The target is a peptide chain release factor domain-containing protein from Chlamydiota.

Target sequence: MGALPEKRREPQMEEFLNHFEELQNDMLNIEQILNEREKSGSSFDTIAKELESLKEDAEDRLLDMQQLFNQNPTLFPKHTEKLLFQCNSLLQNLHPDYLSQKRWSFQARLLSDFRKNLS

Starting minibinder: SISPKNARIIRRIIERLRERSGGNPELDAALDILESLVDLAEKNDDVSIPIPYSILNKIDEAIDEL

Structure prediction before any mutation:
């Protein structure tokens, strides 16, 4: 087994982080749309299609992340499963009944905190 | 709310949590309820099924303890 000139992370982790970055982008866009709707007072129907599109992409990213985690769980920090559940739960809360009960927000630091735990 | 795609993701999470539960009765009961909702969502592929916050909270708290 030969040494390679540049070894930073396993390919599985790199792919996971790429999906996570896109998931974060989706979540931040969702948050922005919800905040703008709240400020304008417009109905949920005016944003429903855009939210569905973002939710669908985020679900695809989470599915890929879950599959990568399942292939080699020991590659990932102990809290990775909790992270995946939390992100999935946030997507479930994109429903008028739940949005009326609690403000929907995404912690923008989630990815950077995850990266810090990789060392 | 549970969409058909979300149901697939949630089912995989349920499977892993059952393996790690260690026989915790509150977690297992919450997972039983969640699995029933997932089964309903998959049988009704054009309907979004809400999950009670109490179930989500119990699972989130249990994950913190794993």
């Amino acid at each position: 087994m030969g040494a390679l000139p540049e070894k930073r992370r396993e390919p599985q982790m790199e792919e996971f982080l790429n999906h996570f970055e896109e998931l974060q982008n989706d979540m931040l866009n969702i948050e922005q749309i919800l905040n703008e709707r709240e400020k304008s007072g417009s109905s949920f129907d005016t944003i429903a299609k855009e939210l569905e599109s973002l939710k669908e992409d985020a679900e695809d990213r989470l599915l890929d992340m879950q599959q990568l985690f399942n292939q080699n769980p020991t590659l990932f920090p102990k809290h990775t499963e909790k992270l995946l559940f939390q992100c999935n739960s946030l997507l479930q809360n994109l429903h008028p009944d739940y949005l009326s009960q609690k403000r929907w927000s995404f912690q923008a630091r989630l990815l950077s905190d995850f990266r810090k735990n990789l060392s | 709310s549970i969409s058909p795609k979300n149901a697939r993701i949630i089912r995989r999470i349920i499977e892993r949590l059952r393996e790690r539960s260690g026989g915790n009765p509150e977690l297992d009961a919450a997972l039983d309820i969640l699995e029933s909702l997932v089964d309903l969502a998959e049988k009704n592929d054009d309907v979004s099924i809400p999950i009670p916050y109490s179930i989500l909270n119990k699972i989130d708290e249990a994950i913190d303890e794993l």

All structures and outcomes here come from computing and comparing models of the complex, and none has been measured.

The first trial makes the mutation R12L in helix 1 of the binder, where Arg12 rests against the target's Gln66. Predicted affinity rises sharply. Leu12 keeps that contact, adds the target's Gln67 and forms a hydrogen bond from its backbone to the target's Asn70. A compact nonpolar side chain probably fits against the carbon portions of these glutamines better than a long, charged one. This design becomes the template, the best so far and the basis for further mutations.

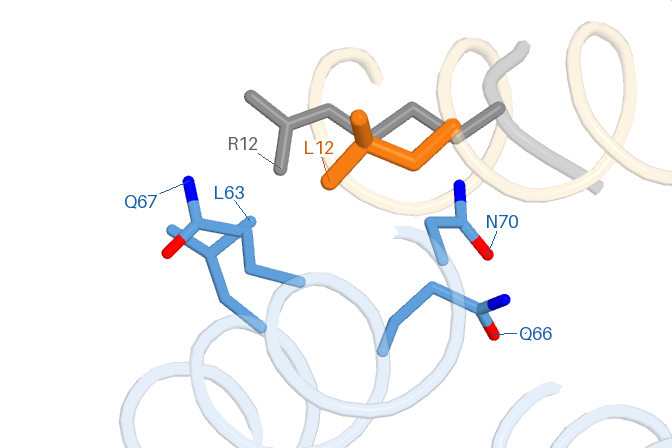
R12L, with the old side chain in gray, the new one in orange, and target residues Leu63, Gln66, Gln67 and Asn70 in blue. Here and below, any dashes link polar atoms that lie close in one sampled model; only those that persist from model to model count as bonds in the text.

One turn along the helix, R16Y replaces an arginine that lies against the target's Phe69 and Pro73. The variant is a far poorer predicted binder, and the template keeps Arg16. No reliable binding arrangement emerges, so there are no new contacts to inspect. A broad, rigid ring may be hard to accommodate here.

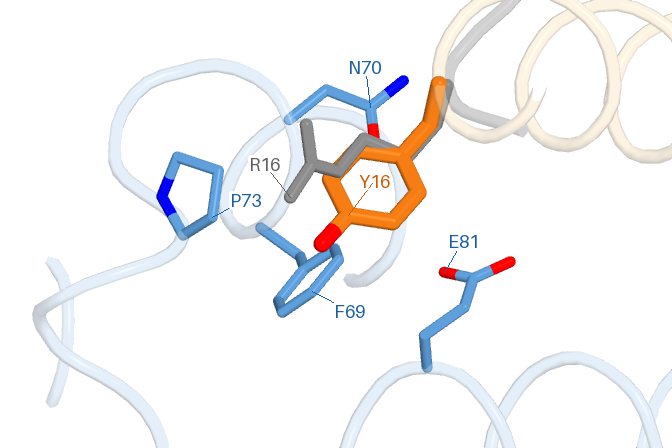
R16Y, shown with target residues Phe69, Asn70, Pro73 and Glu81.

Also in helix 1, I13Q changes an isoleucine that touches the target's Gln66, Phe85 and Asn88. Predicted affinity increases greatly, and the mutation joins the template. Gln13 still sits against Gln66 and Phe85, but it also hydrogen-bonds to Gln66 and to the backbone of the target's Leu84. The likely benefit is that its amide satisfies polar groups that isoleucine could only cover.

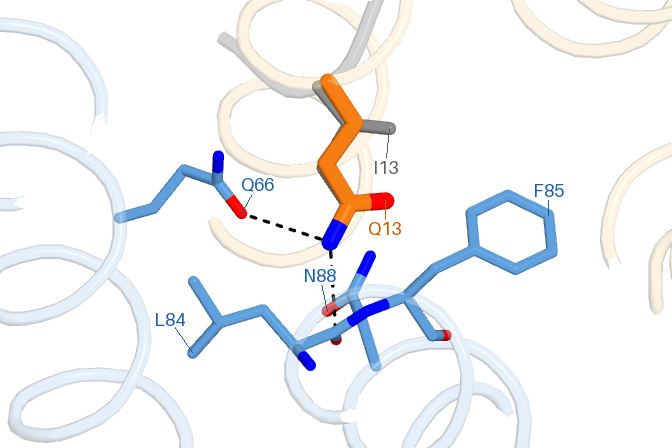
I13Q among target residues Gln66, Leu84, Phe85 and Asn88.

Q13Y then exchanges this glutamine, with its links to the target's Gln66, Leu84 and Phe85, for tyrosine. The design comes out far behind in the prediction, so Gln13 stays. The binder can no longer be placed with confidence. Tyrosine can form hydrogen bonds too, but it is probably too bulky to reproduce the geometry of the amide.

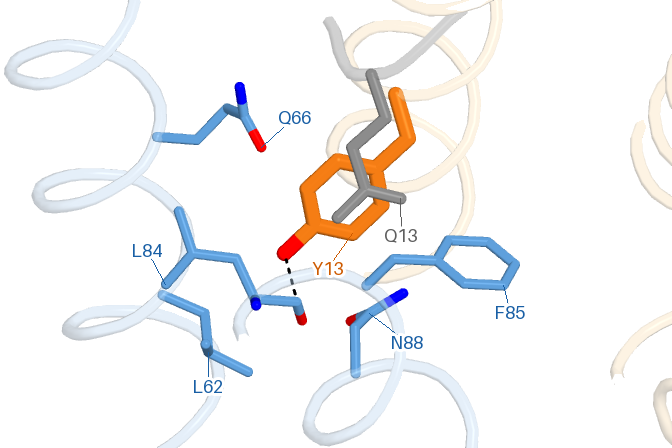
Q13Y, shown with target residues Leu62, Gln66, Leu84, Phe85 and Asn88.

The next trial combines I9M+Y53H. Ile9 in helix 1 nestles among the target's Glu59, Leu62, Leu63 and Asn88, while Tyr53 in helix 3 leans on the target's Arg103 and hydrogen-bonds to the backbone of its Ser89. Predicted affinity falls steeply, and neither mutation is kept. The modelled complex is too uncertain to reveal a cause, and either change, or both, could be responsible.

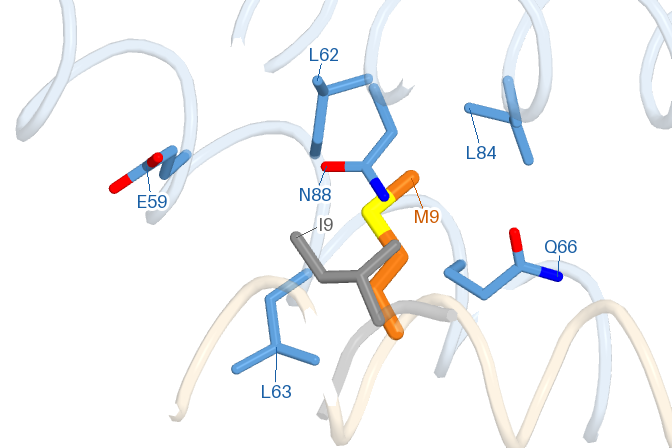
I9M, shown with target residues Glu59, Leu62, Leu63, Gln66, Leu84 and Asn88.

R20S shortens a helix 1 residue that forms a salt bridge with the target's Glu81. Predicted affinity is about the same, and the template stands. Ser20 makes a hydrogen bond to the same glutamate, which suggests that a neutral polar partner serves about as well as a charged one.

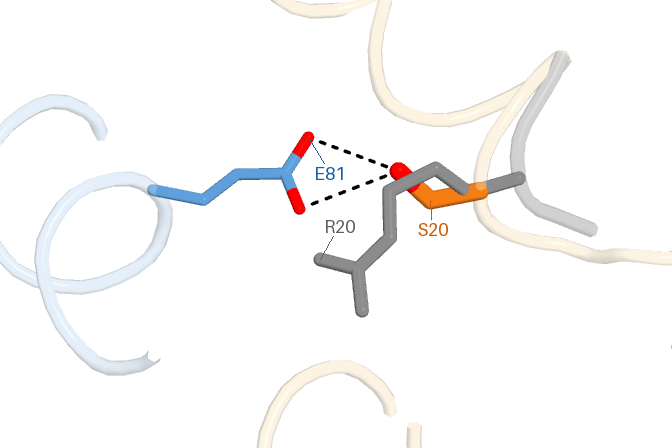
R20S beside the target's Glu81.

In helix 3, I59Q replaces an isoleucine that lies against the target's Phe85. The mutation is predicted to diminish binding greatly and is dropped. Gln59 finds no lasting contact with the target, and the binder's Leu17 and Pro50 lose contacts too. Glutamine suited position 13, where it had hydrogen-bond partners, but here it seems to give up nonpolar packing for nothing in return.

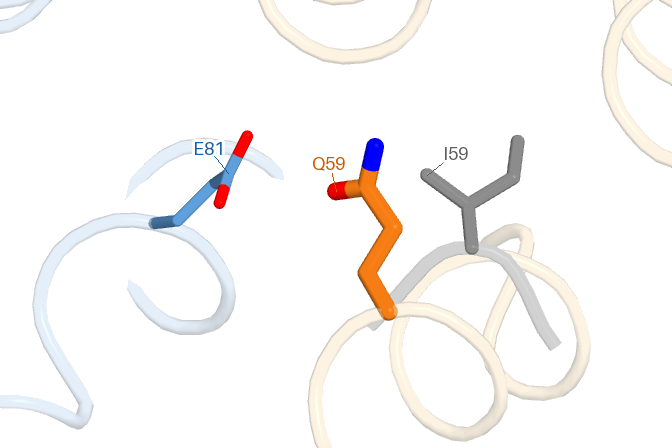
I59Q, with the old binder laid onto the new pose and the target's Glu81 drawn.

L12N returns to the helix 1 leucine that touches the target's Gln66 and bonds through its backbone to Asn70. Predicted affinity decreases sharply, so Leu12 remains. Asn12 only grazes the target's Leu63, Gln66 and Asn70, and the binder's Gln13 stops packing against Gln66. Since leucine outperforms both arginine and the similarly sized asparagine, nonpolar character appears to matter at this position.

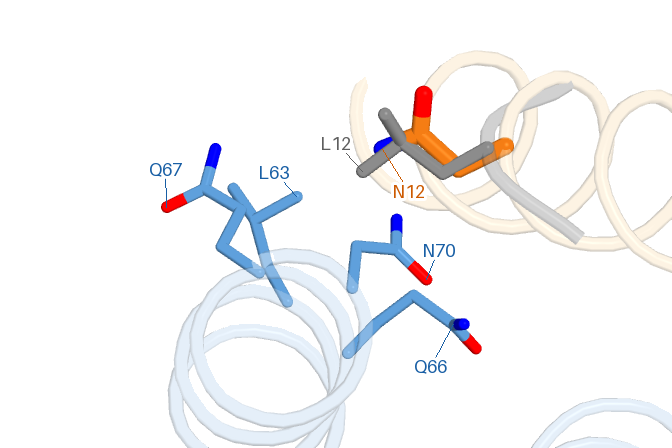
L12N with target residues Leu63, Gln66, Gln67 and Asn70.

R8S trims a helix 1 arginine that rests on the target's Leu63. The variant comes out roughly level in the prediction, and the template keeps Arg8. Ser8 hardly reaches Leu63, so the original contact probably contributes little.

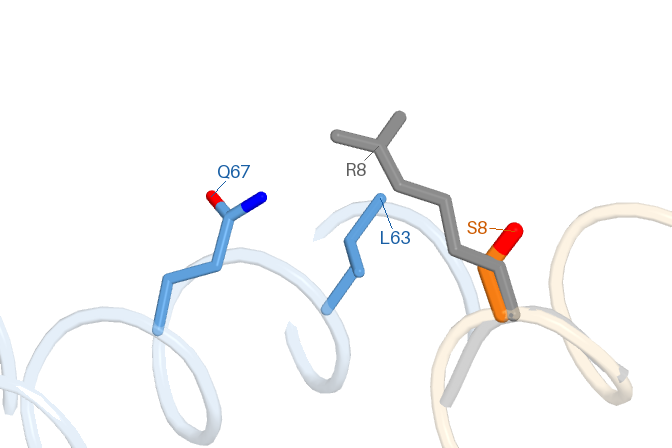
R8S with target residues Leu63 and Gln67.

I63R puts a charge into helix 3, where Ile63 touches the target's Lys82 and Phe85. Predicted affinity barely moves, and the mutation is not carried forward. Arg63 lies against the target's Glu81 and Lys82, close to the lysine's like charge, and the binder's Asp60 loses its salt bridge to that lysine. Contact with the acidic Glu81 may offset these costs.

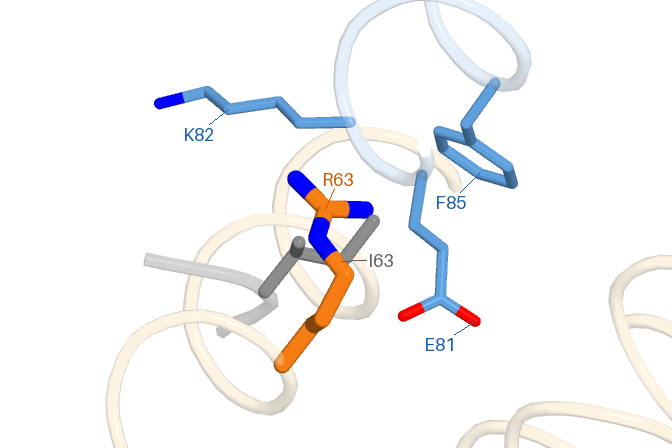
I63R with target residues Glu81, Lys82 and Phe85.

Y53Q+N57H alters two residues of helix 3. Tyr53 bonds to the backbone of the target's Ser89 and lies against its Arg103, to which the binder's Asn57 makes a hydrogen bond. The result is a poorer predicted binder, and both original residues stay. Gln53 merely brushes the target's Asn93, His57 has no stable partner, and the binder's nearby Pro50 and Ile51 lose contacts. This end of the interface seems to loosen, though the effects of the two mutations cannot be separated.

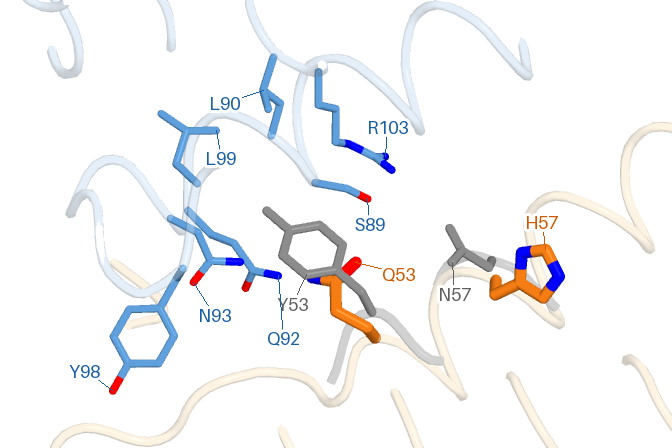
Y53Q+N57H with target residues including Ser89, Gln92, Asn93, Tyr98 and Arg103.

N6G+D60E changes helices 1 and 3 together. The binder's Asn6 hydrogen-bonds with the target's Asn88 and touches its Gln92. The binder's Asp60 meets the target through a salt bridge to Lys82, a hydrogen bond to Gln86 and packing against Phe85. The pair is predicted to boost binding greatly, and both mutations enter the template.

Gly6 retains a backbone hydrogen bond to Asn88, while Glu60 stays against Phe85 and Gln86 and now forms its salt bridge with the target's Arg103. Near the binder's N-terminus, the backbone of Ser1 gains hydrogen bonds to the target's Lys55 and Gln92, and that of Ser3 also bonds to Gln92, which parts from the binder's Pro50 and Ile51. Glycine may let the terminus settle closer, and glutamate's extra length may bring Arg103 within reach, but neither can be credited alone.

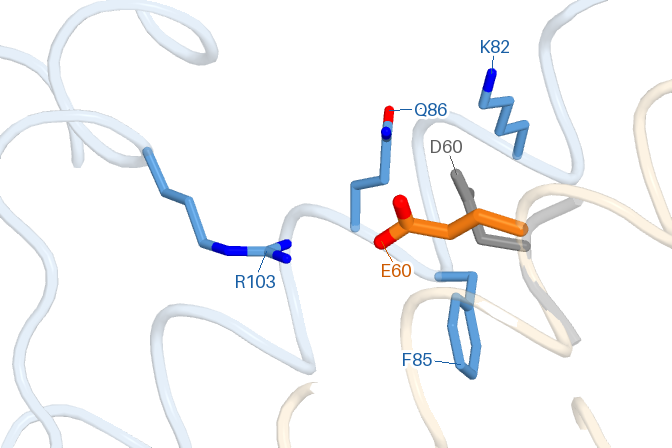
D60E with target residues Lys82, Phe85, Gln86 and Arg103.

In the loop before helix 3, P50Y replaces a proline that touches the target's Tyr98. Predicted affinity is essentially unchanged, and Pro50 stays. Tyr50 spreads across the target's Asn93, His95 and Tyr98. The contacts do not explain why this brings no gain, but they show that a wider footprint need not improve the prediction.

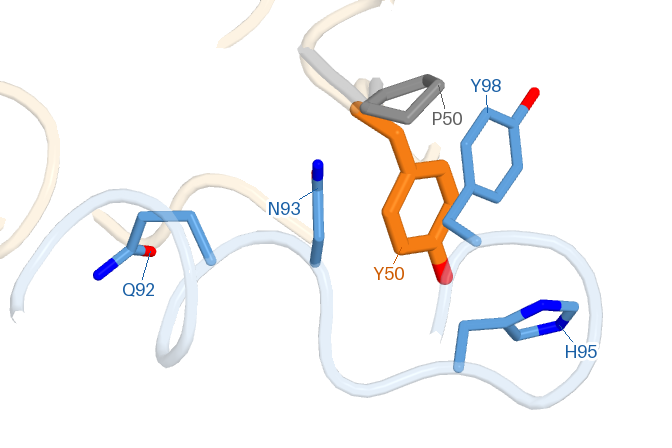
P50Y with target residues Gln92, Asn93, His95 and Tyr98.

R20H revisits the helix 1 arginine paired with the target's Glu81. The variant is about as good a predicted binder as the template, which is retained. Like serine before it, histidine replaces the salt bridge with a hydrogen bond, again suggesting that this position accepts polar side chains of quite different sizes.

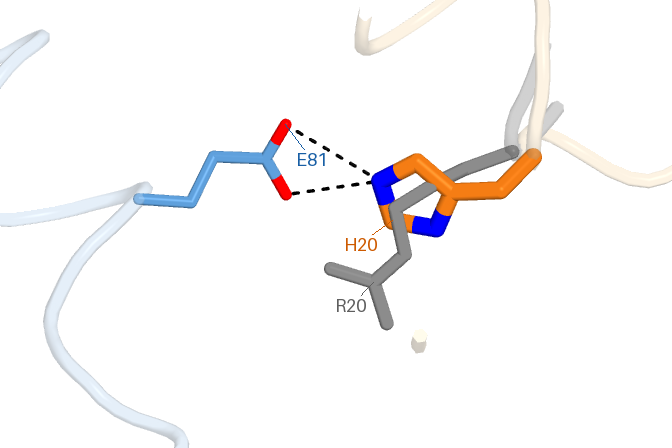
R20H beside the target's Glu81.

L34E+L56R swaps two leucines for charged residues. Leu34 in helix 2 and Leu56 in helix 3 both press on the target's Phe85, and Leu56 also meets its Ser89. Predicted affinity falls a long way, and the pair is discarded. Glu34 scarcely contacts Phe85, whereas Arg56 keeps the packing and adds hydrogen bonds to Ser89 and the Phe85 backbone. Placing charges in the nonpolar surroundings of the ring probably costs more than those bonds repay, although each mutation's share is unknown.

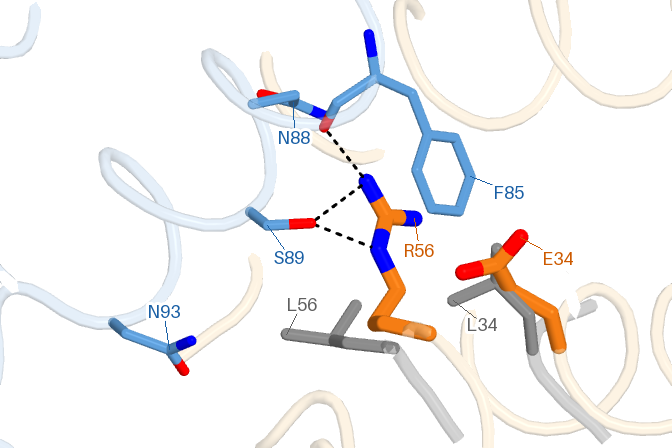
L34E+L56R with target residues Phe85, Asn88, Ser89 and Asn93.

R16L puts leucine in place of the helix 1 arginine that lies along the target's Phe69 and Pro73. Predicted affinity holds about steady, leaving the template as it is. Leu16 keeps both contacts and adds the target's Asn70. The charge therefore looks dispensable, and the earlier loss with tyrosine may reflect the shape or bulk of its ring.

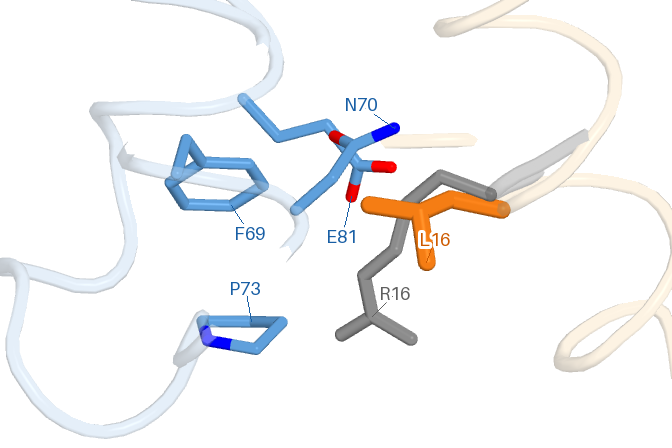
R16L with target residues Phe69, Asn70, Pro73 and Glu81.

D64T removes a helix 3 carboxylate that forms a salt bridge with the target's Lys82. The design comes out neither clearly ahead nor behind in the prediction, and Asp64 is kept. Thr64 hydrogen-bonds to the same lysine, and the binder's Arg16 picks up contact with the target's Asn70. As at position 20, a neutral hydrogen bond seems able to stand in for a charge pair.

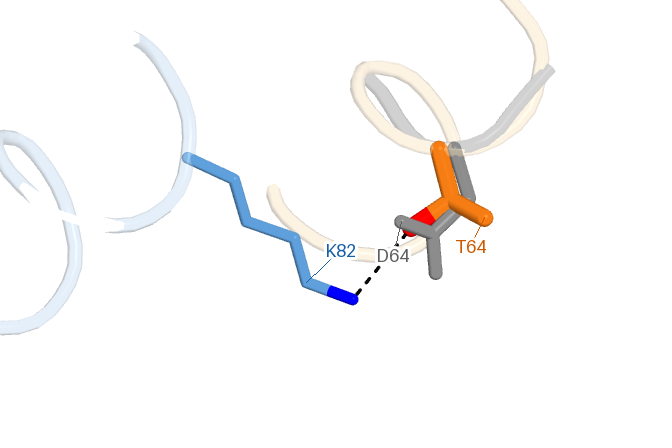
D64T beside the target's Lys82.

The best design overall carries N6G+R12L+I13Q+D60E. It is a far better predicted binder than the starting design, and its interface is modelled with confidence.

Final sequence: SISPKGARIIRLQIERLRERSGGNPELDAALDILESLVDLAEKNDDVSIPIPYSILNKIEEAIDEL

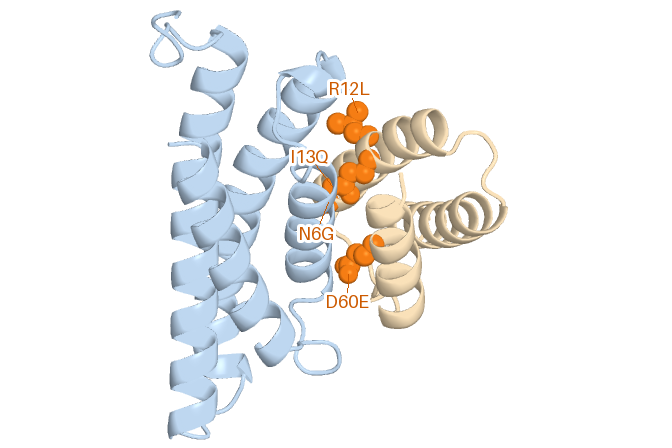
The whole final complex, with the target in pale blue, the binder in pale orange and the side chains that differ from the start as orange spheres.

Against this target, the predictions favor a binder that surrounds the target's Phe85 with nonpolar side chains, here Leu34, Leu56 and Ile59. Along helix 1, they favor leucine at position 12 against the target's Gln66, and glutamine at position 13 to bond with Gln66 and the target's Leu84 backbone. Glycine at binder position 6 and glutamate at 60 are favored as a pair, facing the target's Asn88 and Arg103 respectively. The binder's Ile9, beside the target's Leu62 and Leu63, and its Tyr53 and Asn57, beside Arg103, are worth keeping, though they were changed only in double mutations.

There is more freedom at binder positions 8, 50 and 63. Position 16 takes arginine or leucine, and positions 20 and 64 accept neutral hydrogen-bonding residues opposite the target's Glu81 and Lys82. The predictions argue against tyrosine at 13 or 16, asparagine or arginine at 12, glutamine at 59, and charges introduced together at 34 and 56. In general, they favor preserving the nonpolar packing around Phe85 and placing polar side chains where the target offers a partner without that packing being sacrificed.